A methionine in a loop of the target, a thermonuclease family protein from Desulfovibrio, offered a flexible, greasy side chain for a partner to fold around. Nearby lay hydrophobic residues on the target's strands and on a helix. The binder was a helical miniprotein of 94 residues. All structures and outcomes here were predicted by computation, and experiments might show different effects on binding.

Target sequence: MQVRGLRDGVTRSVRVYGVDCPELRQPFGPEARAVTETLLRGRVVQVIPTASRRSYRREVAGVVLLDDMIVLQDALVSAGLAWVDNRFCRLAVCDLWRQHQADARMARRGLWAAENPVPPWQWRKMRRHARAGTREPAATGEAPQKRKMNR

Starting binder sequence: NVDEEDIKLILSIITLYYLSQTGEATKEQKKELAEKLEEFHSIMQKKSPKEKAKYQKVVEKLIKKRAKGESPKIKKLYERLYHILALMIGNPSQ

Computed backbone of the complex, before any changes:
Amino acid sequence: MQVRGLRDGVTRSVRVYGVDCPELRQPFGPEARAVTETLLRGRVVQVIPTASRRSYRREVAGVVLLDDMIVLQDALVSAGLAWVDNRFCRLAVCDLWRQHQADARMARRGLWAAENPVPPWQWRKMRRHARAGTREPAATGEAPQKRKMNR
Amino acid sequence: NVDEEDIKLILSIITLYYLSQTGEATKEQKKELAEKLEEFHSIMQKKSPKEKAKYQKVVEKLIKKRAKGESPKIKKLYERLYHILALMIGNPSQ
């Protein structure tokens, strides 16, 4: 994800810490992208870095705080547009996001309205095996080839 | 020990955040909140891990005091604030 500072105009590459959105060709992927773009459009954001150095190529993993004090991760998870990724989400705030994920699941929001929602890391794995005719998950049915993992 | 000026800053943030989230904050108060959060984050970046742990306990105590007796909706508001401030302190994981 890239964000642009409204005051300084500098475009920054930010990896959204701790959560994983559906892939663009996965169910709710376009919705998650659209909501993220809408939340960021024309707004000043504060990025709270979660690592002492960049993860790759000036990309910084961070928590994104919007100017109305909404945390981007929380908004996406609460709307059922992202999964908390327990492999990487190790901050205390992750417990709050897991709680909000559970709330979204109970309320069947967004991706949780599907009968068998597939997390993005599993979707990516299934796409890698699609060459061998591996069974597709319950998805939109497009067969895009993407990078192995959405970071 | 936590600096008295920093306690005043935290209390101001708590009040402004409540007003902002309940729809009662003026435009100037919302700007003030954003500025005070940046100030708090800047202050915390200068603190040692031991000092950060003390600030986290103080923030937790002050927020719990404000949340006491409130509705579940308002308690969730304060829980969100706690996590925002804990992120700015920068000592959320082991």

That methionine, Met69, was contacted by the binder's Tyr17 in helix 1 and by Leu33 and Leu37 in helix 2, while Gln21 hydrogen-bonded to the backbone of target Asp68. Binder helix 4 laid His83, Ile84, Leu87 and Met88 across the neighbouring hydrophobic surface. Each variant was compared with the parent sequence, meaning the best design up to that point.

The first variant combined Gln21Leu with Leu87Met. Gln21 had bonded to the target's Asp68 backbone, and Leu87 had rested on target Ile48 and Val63. It ranked far lower, and no reliable binding pose emerged. Leucine cannot make a side-chain hydrogen bond, and methionine is more flexible than the branched leucine it displaced, so either replacement could have done the damage.

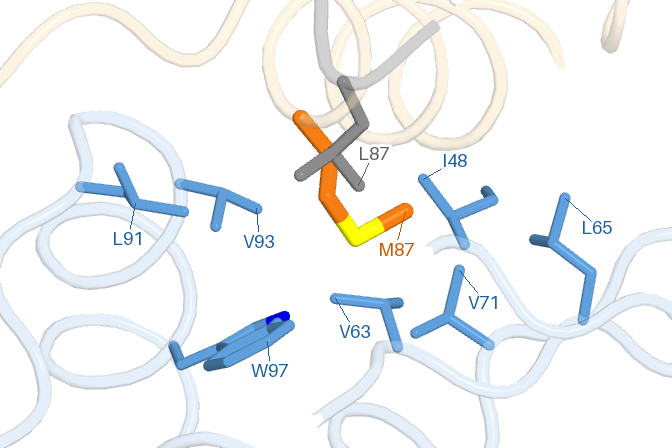
Leu87Met near target Ile48, Val63 and Val93, with the old side chain in gray, the new one in orange and target residues in blue. Dashes in these pictures mark polar contacts in a single prediction; the text follows the consensus of the predictions, so the two can differ.

His41Gln and Arg80Leu altered two peripheral binder residues. His41 had grazed target Gln46 and Ile48, and Arg80 had just reached Asp74, Leu96 and His100. The pair ranked far lower, with no dependable placement on the target. Losing a positive charge near Asp74 may have mattered, but such light contacts hardly explained so large a drop.

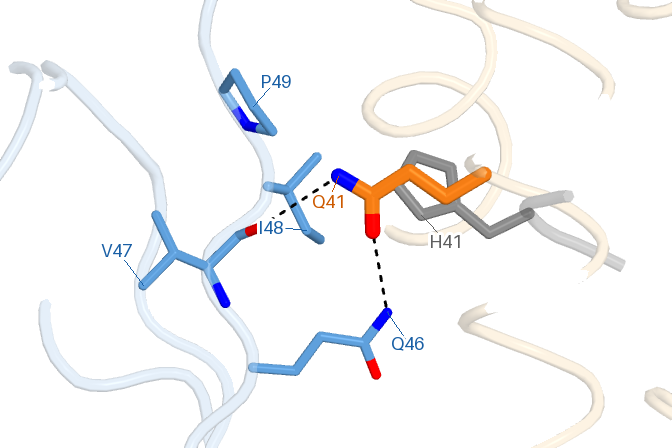
His41Gln beside target Gln46 and Ile48.

His83Thr shortened a helix 4 side chain that had lain against target Ala92, Val93 and Leu96. This single replacement ranked lower and left the pose uncertain. In this parent, threonine was probably too small to cover the surface that the histidine ring had occupied.

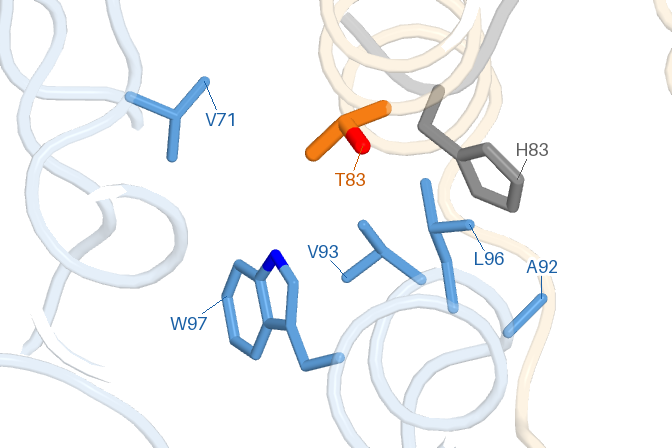
His83Thr facing target Ala92, Val93 and Leu96.

Ser93Gln changed the binder's C-terminal loop, where the serine had brushed target Leu91. The ranking stayed about level, and the parent was kept. Glutamine found no lasting contact, which suggested that its extra length had little to offer here.

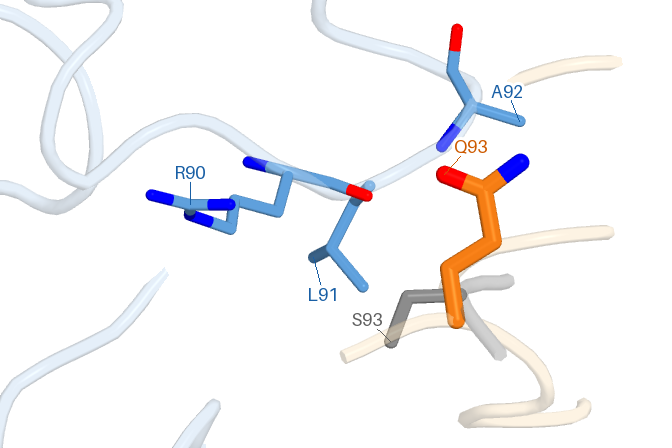
Ser93Gln near target Arg90, Leu91 and Ala92.

Gln21Glu came with Ala34Arg, replacing the binder's hydrogen-bond partner for Asp68 and a helix 2 alanine that had skimmed target Met69. The result ranked far lower and could not be placed with confidence. Glutamate lacks glutamine's donor group and might be repelled by target Asp67 and Asp68, although the long, charged arginine could also have been responsible.

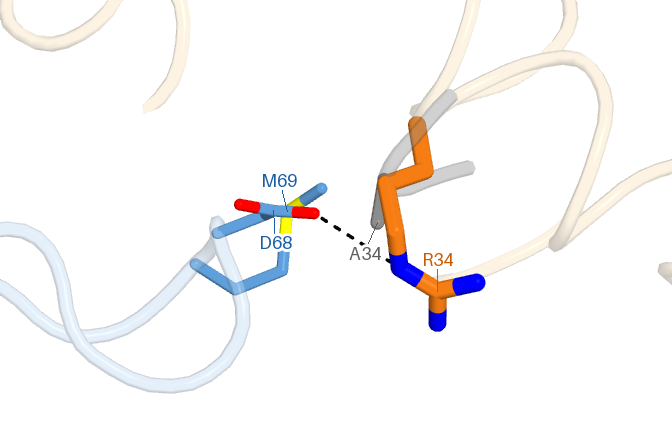
Ala34Arg next to target Asp68 and Met69.

In helix 2, Glu38Thr removed an acidic side chain that had lightly touched target Arg7 and Gln46. It ranked lower, without a trustworthy pose. Opposite charges attract even without close packing, so the glutamate may have helped orient the binder toward Arg7 in a way that short, neutral threonine could not.

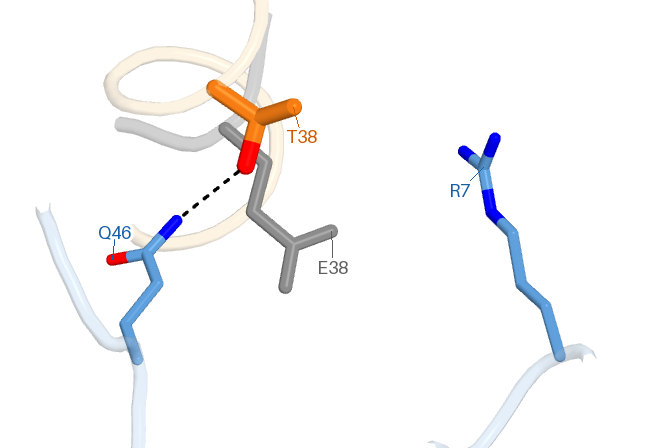
Glu38Thr with target Arg7 and Gln46.

Gln21His and Ser93Arg revisited the binder's link to the Asp68 backbone and its faint contact with target Leu91. Ranking far lower, this variant also lacked a convincing pose. Histidine may have missed the hydrogen-bond geometry, or arginine may have been repelled by target Arg90. All three replacements of Gln21 had accompanied large drops, which suggested that it mattered, though none was tested alone.

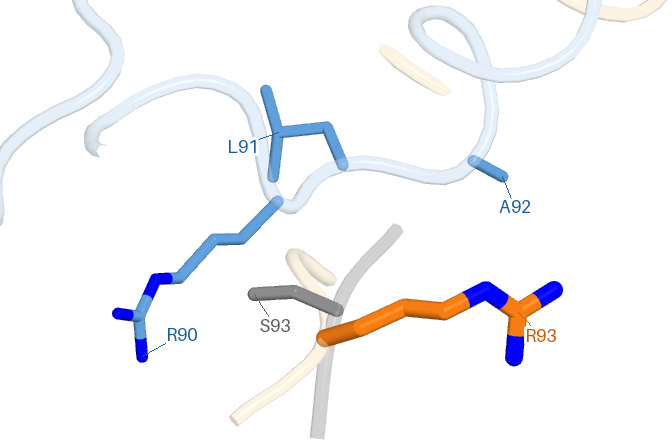
Ser93Arg near target Arg90 and Leu91.

Met88Ile changed a binder residue that had leaned on target Ile48, and Pro92Phe changed a loop residue with no stable target contact. Together they ranked lower, and the pose was unresolved. Isoleucine has less reach than methionine and suits helices less well, while phenylalanine adds bulk and removes proline's backbone restraint. Their effects could not be separated.

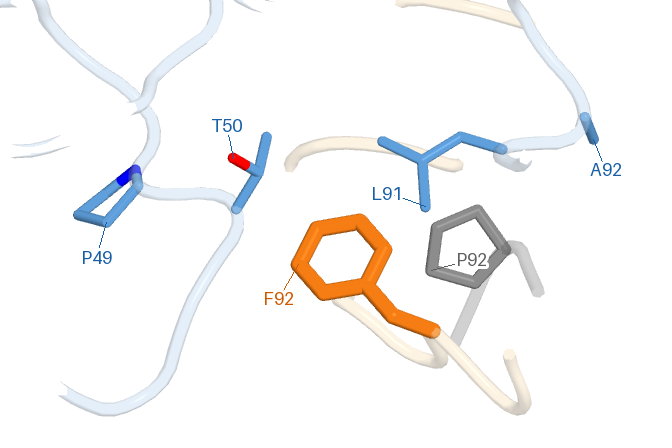
Pro92Phe, with the variant overlaid on the earlier design's pose, near target Pro49, Thr50, Leu91 and Ala92.

Tyr17His was paired with Ala86Val. Tyr17 had packed against target Met69, whereas Ala86 in helix 4 had made no consistent contact. This variant ranked higher and became the parent sequence. His17 stayed on Met69, Val86 settled against target Ala92 and Val93, and the binder shifted. Its His83 now met target Asp74 and hydrogen-bonded to Trp97, and its Ile84 traded Val71 for Met69. Valine plausibly filled a hydrophobic gap, but the credit belonged to the pair.

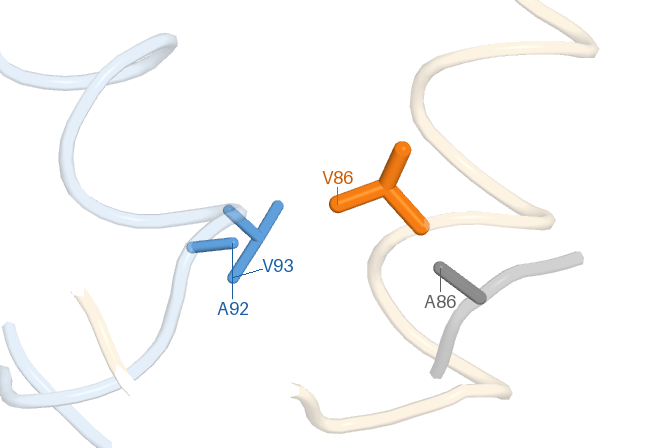
Ala86Val facing target Ala92 and Val93.

Ala34Pro and Leu37Met both fell in helix 2. In the shifted pose, Ala34 had grazed target Leu6 and Gln46, while Leu37 still pressed on Met69. The variant ranked lower than the new parent. Pro34 held no steady contact and Met37 only skimmed Met69. Proline lacks the backbone NH that a helix needs, so local distortion may have compounded the looser packing.

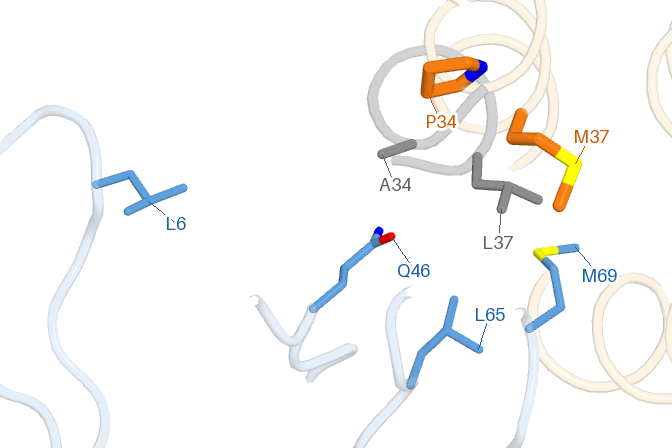
Leu37Met and Ala34Pro near target Leu6, Gln46, Leu65 and Met69.

Glu35Asp shortened a binder side chain that had just reached target Arg7, and Leu37Glu put a charge in place of a Met69 contact. This combination ranked lower. Asp35 lost touch with the target, and Glu37 merely brushed Gln46. Binder Leu33 also came off Met69, although Gln21 moved against it. A carboxylate is a poor partner for methionine, so disruption of this hydrophobic cluster was a likely contributor.

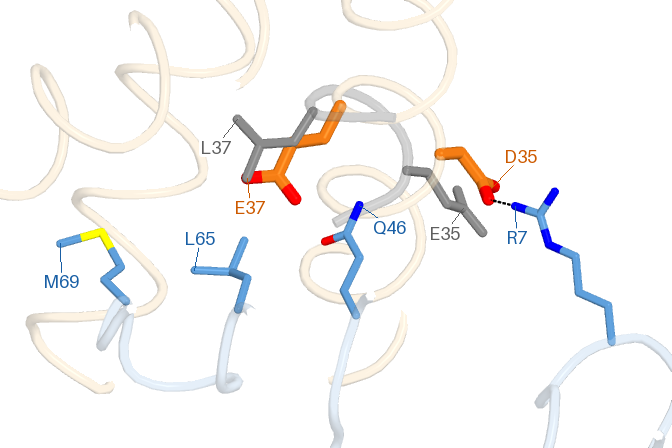
Leu37Glu and Glu35Asp with target Arg7, Gln46, Leu65 and Met69.

Pro92Lys replaced a binder loop residue that now lightly touched target Arg90, Leu91 and Ala92. It ranked higher and was carried forward. Lysine made the same faint contacts, and binder Ser93 stopped packing against Leu91, so the contacts did not explain the gain. A more flexible loop was one possibility.

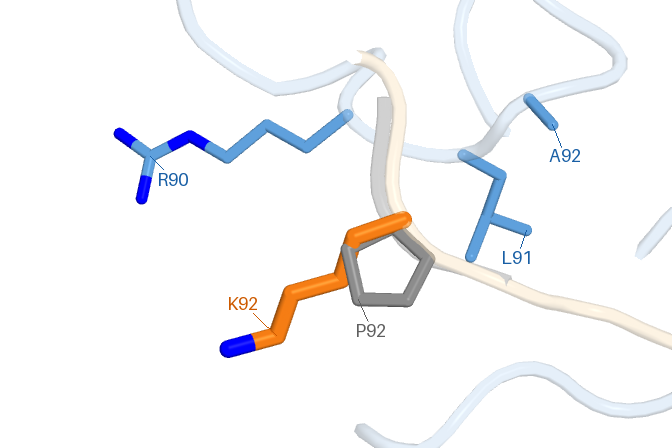
Pro92Lys beside target Arg90, Leu91 and Ala92.

Glu35Asp was tried again, this time with Asn91Leu. Glu35 had still grazed target Arg7, and binder Asn91 had formed a backbone-to-backbone hydrogen bond with target Ala92. The ranking came out lower. Leu91 in the binder preserved that bond and Val86 gained contact with target Leu96, but Asp35 again lost Arg7. Aspartate's shorter reach may have counted in both variants, or asparagine may have suited the loop's shape better than leucine.

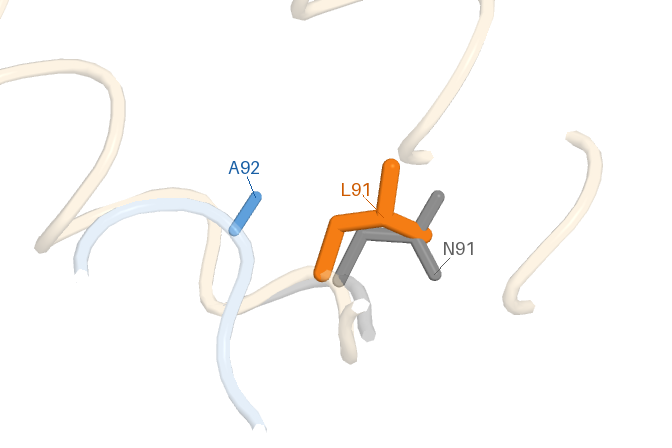
Asn91Leu next to target Ala92.

Tyr82Leu removed an aromatic ring from helix 4, at a position with no persistent target contact. The variant ranked far lower. Leucine made no such contact either, leaving no direct explanation at the interface. The tyrosine may have supported the binder's own fold or the position of this helix.

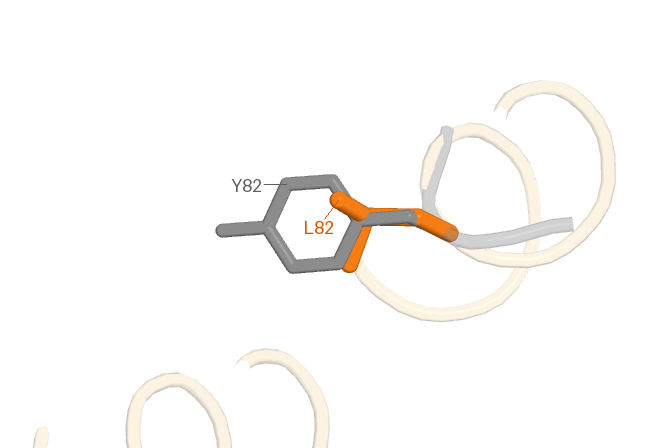
Tyr82Leu, with no target residue close enough to be drawn.

Ala34Tyr was combined with His83Thr. Ala34 had only brushed target Gln46, while His83 had packed against Asp74 and Leu96 and hydrogen-bonded to Trp97. The pair ranked higher and became the parent sequence. Tyr34 lay against target Met69 and hydrogen-bonded to the Asp67 backbone, a dual role suited to a ring tipped with a hydroxyl. Thr83 retained only Leu96, which binder Tyr82 and Val86 now also contacted. Since His83Thr alone had ranked lower in the starting design, tyrosine may have outweighed its cost, or the shifted pose and Val86 may have made a smaller residue acceptable.

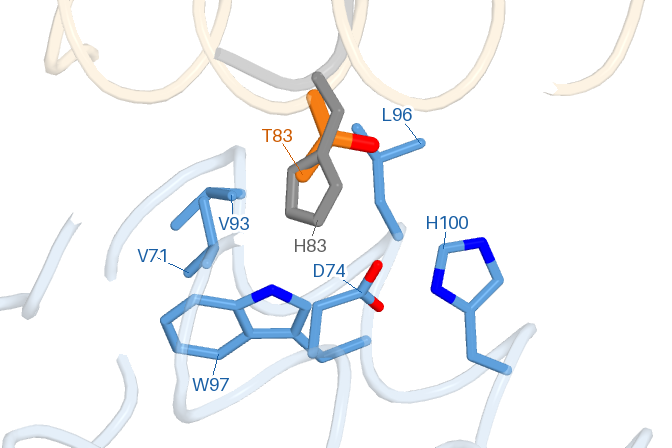
His83Thr among target Asp74, Val93, Leu96 and Trp97.

This was the best design overall, carrying Tyr17His, Ala34Tyr, His83Thr, Ala86Val and Pro92Lys. It ranked far higher than the start, and its interface was predicted with confidence.

Final binder sequence: NVDEEDIKLILSIITLHYLSQTGEATKEQKKELYEKLEEFHSIMQKKSPKEKAKYQKVVEKLIKKRAKGESPKIKKLYERLYTILVLMIGNKSQ

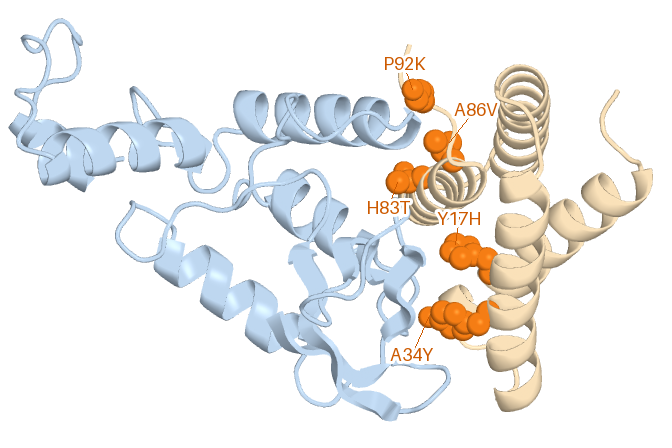
The final complex, with the target in pale blue, the binder in pale orange and side chains that differ from the start as orange spheres.

For this target, the predictions favored enclosing Met69 with rings and hydrophobic side chains, supplied by binder His17, Leu33, Tyr34, Leu37 and Ile84. They also favored hydrogen bonds to the adjoining target backbone, from Gln21 to Asp68 and from Tyr34 to Asp67. Along helix 4, the preferred design had mostly nonpolar packing: Ile84 on target Leu65, Leu87 on Ile48, Val63 and Val93, and Met88 on Ile48, joined there by His41 from helix 2. Tyr82, compact Thr83 and Val86 gathered around target Leu96, with Val86 also covering Ala92 and Val93.

At the edges, the predictions favored a long acidic residue at binder position 38, which formed a salt bridge with target Arg7 in the final model. The binder's tail added backbone hydrogen bonds from Asn91 to target Ala92 and from Ser93 to Arg90, with Ser93 also bonding to Asp95. Replacing Gln21, putting a charge at position 37, placing proline in helix 2 and shortening Glu35 all appeared in lower-ranked variants, though only alongside other replacements. The clearest warnings came from Glu38Thr and Tyr82Leu, each of which lowered the ranking alone even though the original residue had made little or no contact with the target.